Interviewer: The starting design is a nanobody against a RiboL-PSP-HEPN domain-containing protein from Bacillaceae.

The target, possibly one domain of that protein, is: MGLQEEAAIILSNGFEEIMDNYNQTALLLNSCDKAASYYHSKTSRITIDTTANIPTDLKLQTDIGTIFAKKQLIEQYEHKLGLKLAKDYLVATIATLDGLMEDLYELSIAHQEPEKTEEQIKRMIRWGDKGIPVDLIVRLPFLKEHKNPKGFKFEDFLNTYEHLRQIRHATVHTKGQLRKRHLSKIHSLEEKMEAKQRDSVQQFYREDKVVLSPLTTFVLRHWCLTFISFITIAIEEATDNQNL

The nanobody is: QVQLVESGGGLVQAGDSLRLSCAASGRTSGIYEMAWFRQAPGKEREFVAAIDLLFKYTYYADSVRGRFTISKDNAKNTVNLRMNSLKSEDTAIYYCAAARYPLFDYAYLPEEYEYWGQGTQVTVSS

A model of the two together, with the target as the first chain:
């Protein structure tokens, strides 16, 4: 099986995973809207005990159920759960892209250095200062030459990708607080961006805090699908040119 | 340049089915999405359906979802729109459009499509 055919499978699987995660997120957001409307329409006192359905043998002896009254339920469904869903989608989506980059990198090594074992190839994966995207360009140089119809190059997508990875890192590790190292990196990347691209990524934070919402979920989904399409088309066109 | 030619339009009765075809010719290797739009008299051109040619995902306007099906015939390099349960509101000129990149935008704006056919008339009588 050739590199293009194997890469197409990897990229198709990544696309499907991102779409599945988005669809599940969208269904949950719709459920939040319906739940909020339901509780707004109620005049009686309503409470939800989040431990009510835990089987007795799994409850902790110190478990005191969290009781949500109507006002708190509305706050959860109108605001807090939407933020949680946006966080979960960001984390899952970046994980999918990271895995996809690793898979494409491993594939390029397996094709170019067929003597290496799977164990040897996995030891070559590094995400520190030398990021896999840089090594991928070295192994698949035609990615550098490709432009989409709007003139974006692979480097433009990598700048946004690294920006999003900083947002994800702060979300997971510093509770949405962008530390000095995060801010230094994202501002450096923003200096390389055109105004529209910069405006798009700046939606994910304000000053030194990550800002996530259903809107950032829509922006992230769209960008990811465009990025995967960029890589897929670049590989297909490079393969077609070699056949001419 | 890419040339798009629609066919299959005509006069039908409400409840009938009709199949439109769009044949693409020229430098088609760089086309990654094809779509159908329609325009009723006095109205703006509106999105009907699209198919992304990389991942084969299909997208539909709410007004046609469940009734229309877009598909690609790779052997003939044609895109088809099967229209079932036609209504008088479906009366329009139907245009085939193509783009050199998949469009995942919710709105599917006409200005995002580089190539257009001349259109084929569909008339649905009660």

How does it sit?

Designer: Mostly against helices. Numbering each chain sequentially, the binder's Y32 in CDR1 and L54 in CDR2 rest on target I233. CDR2's F55 and Y57 and CDR3's F104 gather around target F15. Binder Y101 reaches a target loop, where binder E112 forms a salt bridge with K150. All structures here are models, so every effect on binding is a prediction, not a measurement.

Interviewer: What happens with Y to S at position 32 and P to E at position 102?

Designer: Binder Y32 lies against target I233, and P102, in CDR3, against target S229. Predicted affinity is lower, and the candidate has no reliable pose. Losing a ring and adding a charge could each hurt, but their effects can't be separated.

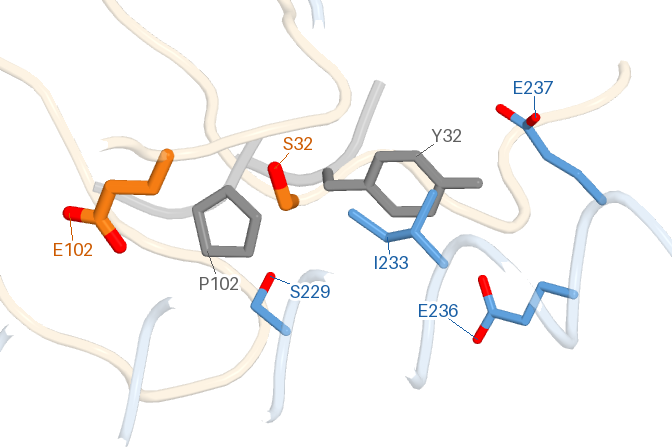
Y to S at position 32 and P to E at position 102 near target S229, I233, E236 and E237, with old side chains gray, new ones orange and target residues blue. In every panel, a dashed line is a polar contact in that particular model; the description keeps to bonds found in a majority of the models.

Interviewer: And Y to K at position 101?

Designer: The tyrosine spans the target's loop residues N148 and P149 and helix residues S229, F230 and I233. With lysine, predicted affinity is lower and the placement uncertain. A thin, charged chain probably can't replace a broad ring between those surfaces.

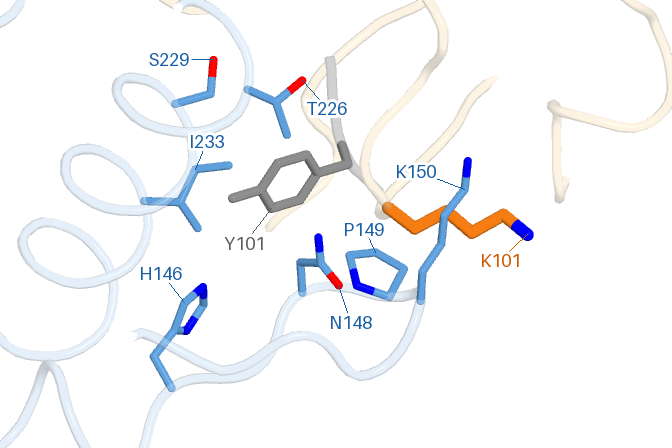
Y to K at position 101, overlaid on the earlier pose, near target N148, P149 and I233.

Interviewer: What about F to T at position 55 with Y to M at position 59?

Designer: In CDR2, F55 contacts target S12 and F15, while Y59 only grazes F15. This pair has lower predicted affinity and no dependable pose. I suspect threonine is too small to cover that patch, though methionine may contribute.

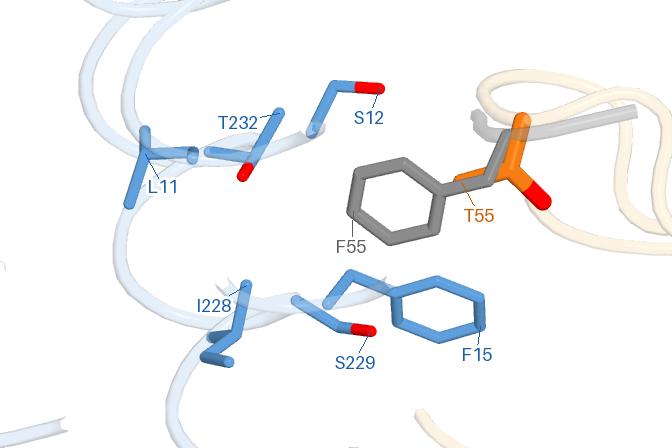
F to T at position 55, overlaid on the earlier pose, near target S12 and F15.

Interviewer: Suppose we make Y to N at position 32 and L to R at position 54.

Designer: Both original residues touch target I233, and L54 also meets S229 and T232. Predicted affinity comes out lower, with no clear docking. Polar replacements plausibly make poor partners for the isoleucine's hydrocarbon surface.

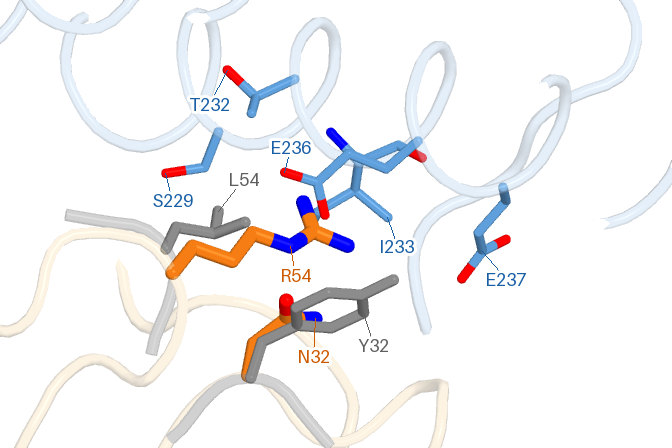
L to R at position 54 and Y to N at position 32, overlaid on the earlier pose, near target T232 and I233.

Interviewer: How about Y to L at position 101 with Y to D at position 106?

Designer: Y101 bridges the target's loop and helix, while Y106, also in CDR3, has no lasting target contact. The candidate's predicted affinity is lower and its pose unresolved. Leucine may be too small for that bridge, or aspartate may disturb CDR3 itself.

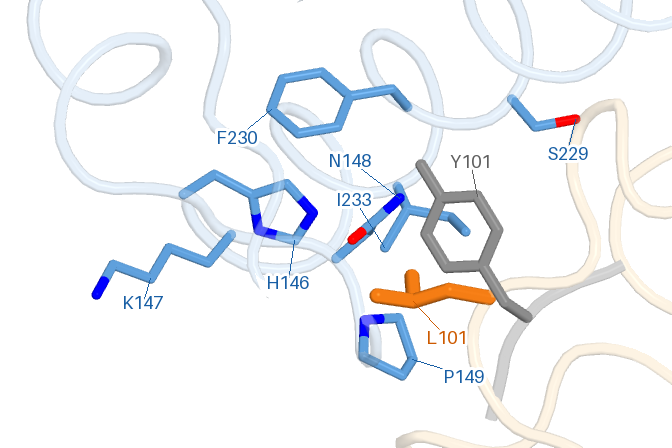
Y to L at position 101, overlaid on the earlier pose, near target N148, P149 and F230.

Interviewer: What does F to N at position 104 do?

Designer: The phenylalanine sits against target F15, L225 and S229. Asparagine gives lower predicted affinity, and no trustworthy pose emerges. A small amide likely leaves that largely hydrophobic patch poorly covered.

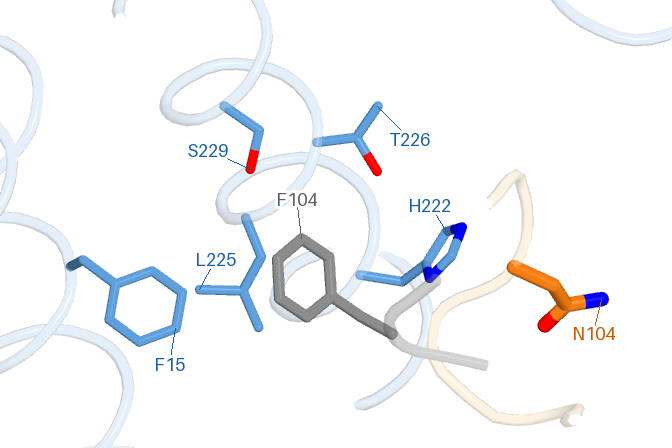
F to N at position 104, overlaid on the earlier pose, near target F15 and L225.

Interviewer: And F to W at position 55 with D to H at position 105?

Designer: F55 rests on target S12 and F15, and D105, in CDR3, just brushes target H222. Predicted affinity is much higher, so both mutations enter the working design. W55 keeps the old contacts, adds target L11, I228 and T232, and hydrogen-bonds to S229. H105 still only brushes H222. The larger indole ring, with its NH donor, looks like the main cause, though this pair doesn't isolate it.

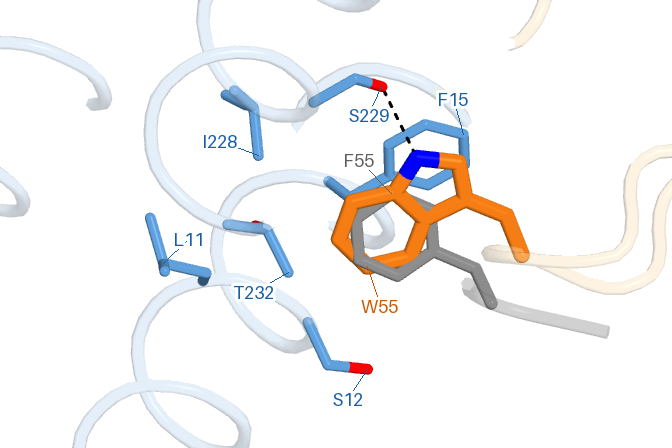
F to W at position 55 among target L11, S12, F15, I228, S229 and T232.

Interviewer: From there, what about F to R at position 104?

Designer: F104 now touches target F15, H222 and L225. Predicted affinity is far lower, without a credible pose. As with asparagine, the likely problem is a polar group facing a hydrophobic surface, this time with a charge.

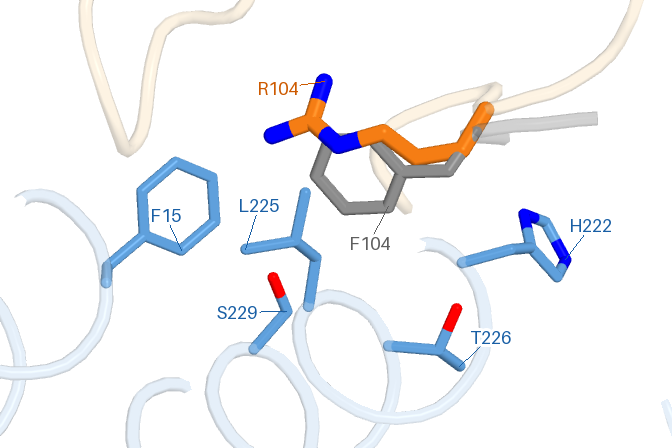
F to R at position 104 near target F15, H222 and L225.

Interviewer: Take L to I at position 54 with Y to L at position 101.

Designer: L54 meets target S229, T232 and I233. Y101 hydrogen-bonds to target H146 and contacts N148, P149, F230 and I233. The pair has much lower predicted affinity and can't be placed reliably. Both replacements are hydrophobic, so shape probably matters too: isoleucine branches nearer the backbone, and leucine lacks the ring and hydroxyl.

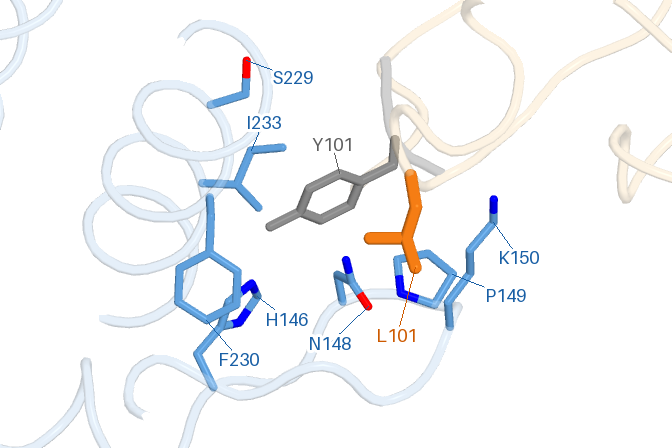
Y to L at position 101, overlaid on the earlier pose, near target H146, P149 and F230.

Interviewer: What comes of P to Y at position 102?

Designer: The proline makes only glancing contact with target S229 and I233. Predicted affinity is far lower, and the pose becomes uncertain. Such light contacts don't explain that. Proline may hold CDR3 in shape, or tyrosine may not fit.

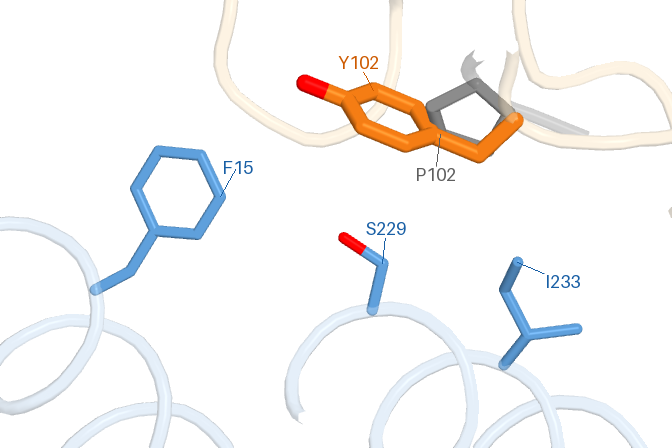
P to Y at position 102 near target F15, S229 and I233.

Interviewer: And Y to W at position 101?

Designer: The tyrosine has its hydrogen bond to target H146 and lies across N148, P149, F230 and I233. Tryptophan gives higher predicted affinity and joins the working design. It gives up H146 and P149, keeps the rest, and reaches K150 and F152. Binder Y32 also gains a hydrogen bond to target E237, and P102 settles against I233. A broader aromatic face seems to outweigh the lost bond.

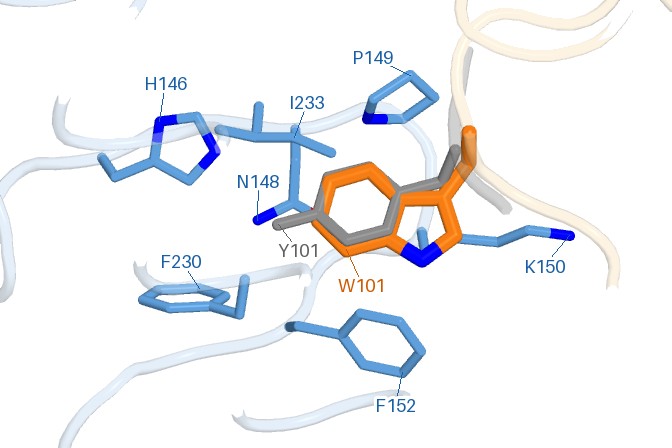
Y to W at position 101 near target N148, K150, F152, F230 and I233.

Interviewer: What about Y to R at position 32 with L to P at position 54?

Designer: Y32 contacts target I233 and bonds to E237, while L54 covers S229, T232 and I233. Here predicted affinity is much lower, with no convincing pose. Arginine could in principle pair with E237, but the ring is gone, and proline may distort CDR2.

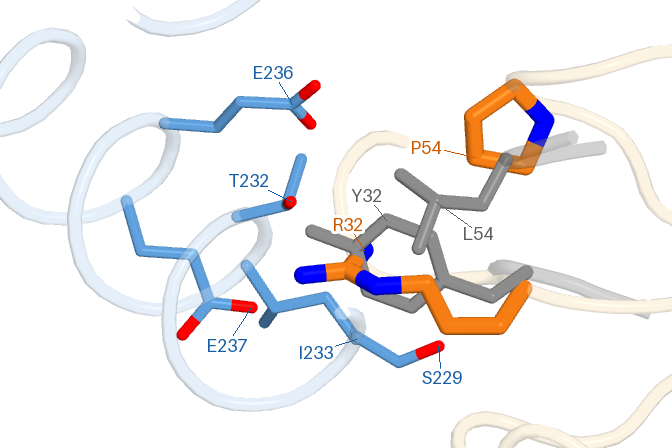
Y to R at position 32 and L to P at position 54, overlaid on the earlier pose, near target I233 and E237.

Interviewer: How do G to S at position 30 and W to F at position 55 fare?

Designer: G30, in CDR1, skims target E237. W55 contacts target L11, S12, F15, I228 and T232 and hydrogen-bonds to S229. Predicted affinity is lower. F55 retains only F15 and S30 has no stable contact, although binder H105 gains a hydrogen bond to target H222. That supports tryptophan's importance, with serine's effect unknown.

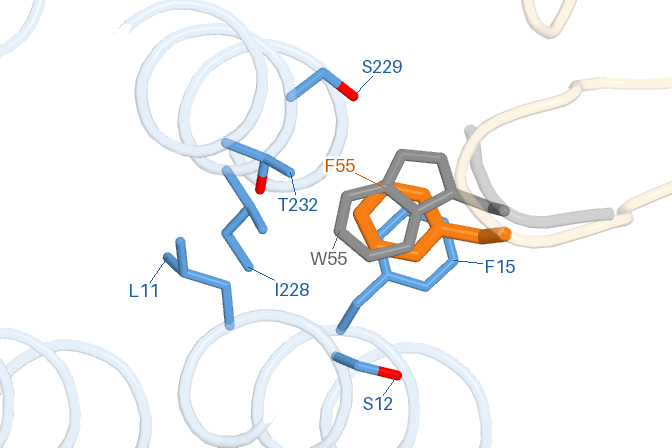
W to F at position 55 near target F15, I228 and S229.

Interviewer: Consider R to T at position 100 with F to Y at position 104.

Designer: R100, in CDR3, leans on target P149, and F104 on F15 and L225. The result is far lower predicted affinity. T100 keeps P149. Y104 leaves F15, contacts H222, L225 and T226, and hydrogen-bonds to S229 and the L225 backbone. The new bonds may not repay the loss of F15, though removing arginine could also matter.

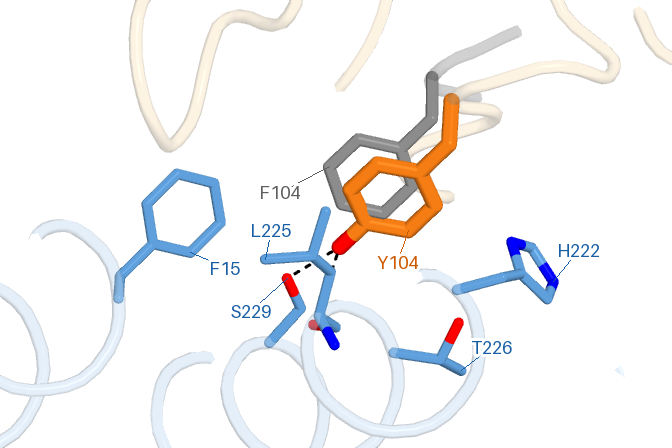
F to Y at position 104 near target F15, H222, L225, T226 and S229.

Interviewer: And Y to W at position 32 with E to I at position 112?

Designer: Y32 has target I233 and its bond to E237, and E112, in CDR3, pairs with target K150. Predicted affinity ends up much lower. W32 touches I233 and E236 but loses the bond, and I112 makes no lasting contact. Binder W101 shifts from target K150 and F152 toward P149, T226 and S229. The salt bridge and hydrogen bond may both help set the pose.

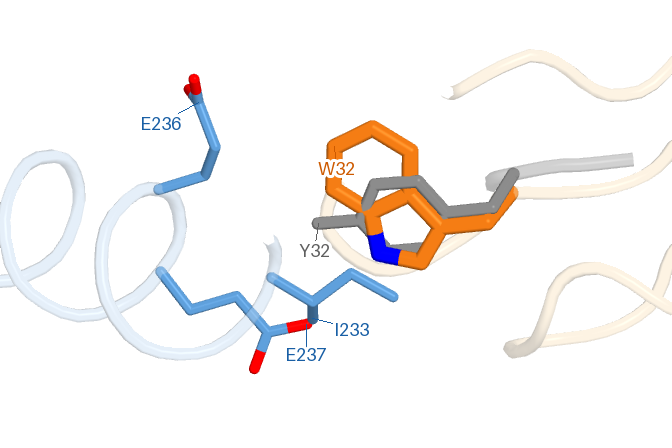
Y to W at position 32 near target I233, E236 and E237.

Interviewer: What about L to T at position 54 with R to I at position 100?

Designer: L54 lies on target S229, T232 and I233, and R100 on P149. This candidate's predicted affinity is far lower, its placement unclear. Threonine may cover the helix less well, but isoleucine could share the blame.

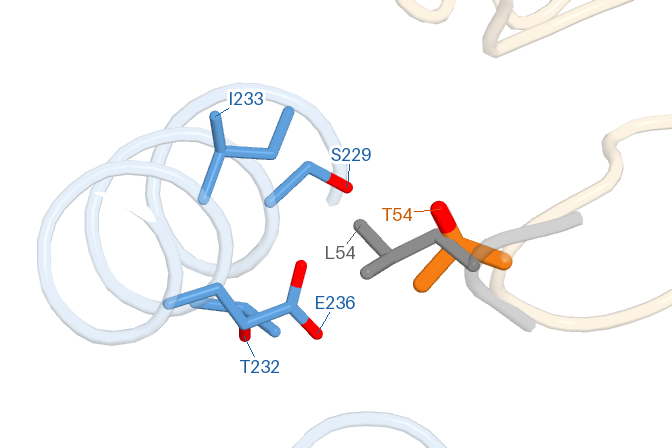
L to T at position 54 near target S229, T232 and I233.

Interviewer: And G to R at position 30 with E to Q at position 33?

Designer: G30 skims target E237, and E33, also in CDR1, has no consistent target contact. Predicted affinity is higher, and both mutations stay. R30 still only skims E237 and Q33 gains no contact, so contacts don't explain it. A more positive CDR1 might suit the target's acidic E236 and E237.

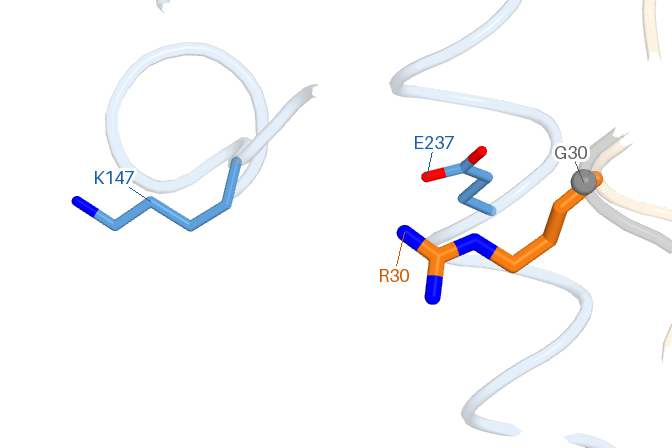
G to R at position 30 near target K147 and E237.

Interviewer: Which design comes out best overall?

Designer: That one, carrying R30, Q33, W55, W101 and H105. Its modelled interface is confident, and its predicted affinity is much higher than at the start.

Its sequence is: QVQLVESGGGLVQAGDSLRLSCAASGRTSRIYQMAWFRQAPGKEREFVAAIDLLWKYTYYADSVRGRFTISKDNAKNTVNLRMNSLKSEDTAIYYCAAARWPLFHYAYLPEEYEYWGQGTQVTVSS

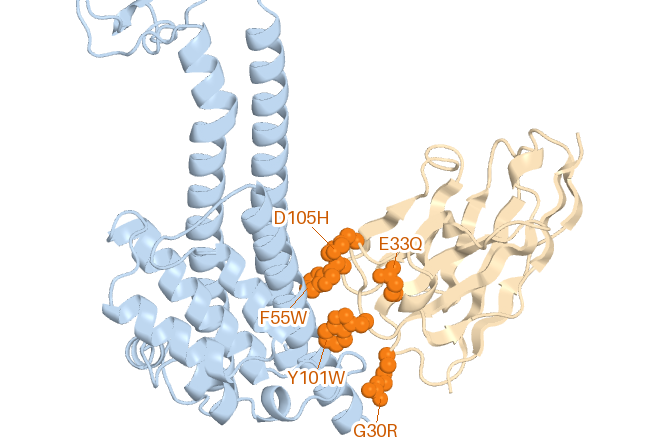
The final complex, target pale blue and binder pale orange, with side chains that differ from the start as orange spheres.

Interviewer: So what does this target want from a binder?

Designer: The predictions favor tryptophan at binder position 55, spanning target F15, I228 and T232 and bonding to S229, and at 101, bridging the target's loop to F230 and I233. They favor phenylalanine at 104 against target F15 and L225, and proline at 102 beside I233.

With less certainty, since these positions change only in pairs, they favor keeping binder L54 on target I233, Y32 bonded to E237, R100 on P149 and E112 paired with K150. Binder H105, which ends up against target F218 and H222, and a more positive CDR1 may help. They disfavor smaller or charged replacements for the central aromatics, a bulky ring at 102, and trading hydrophobic contact for extra hydrogen bonds.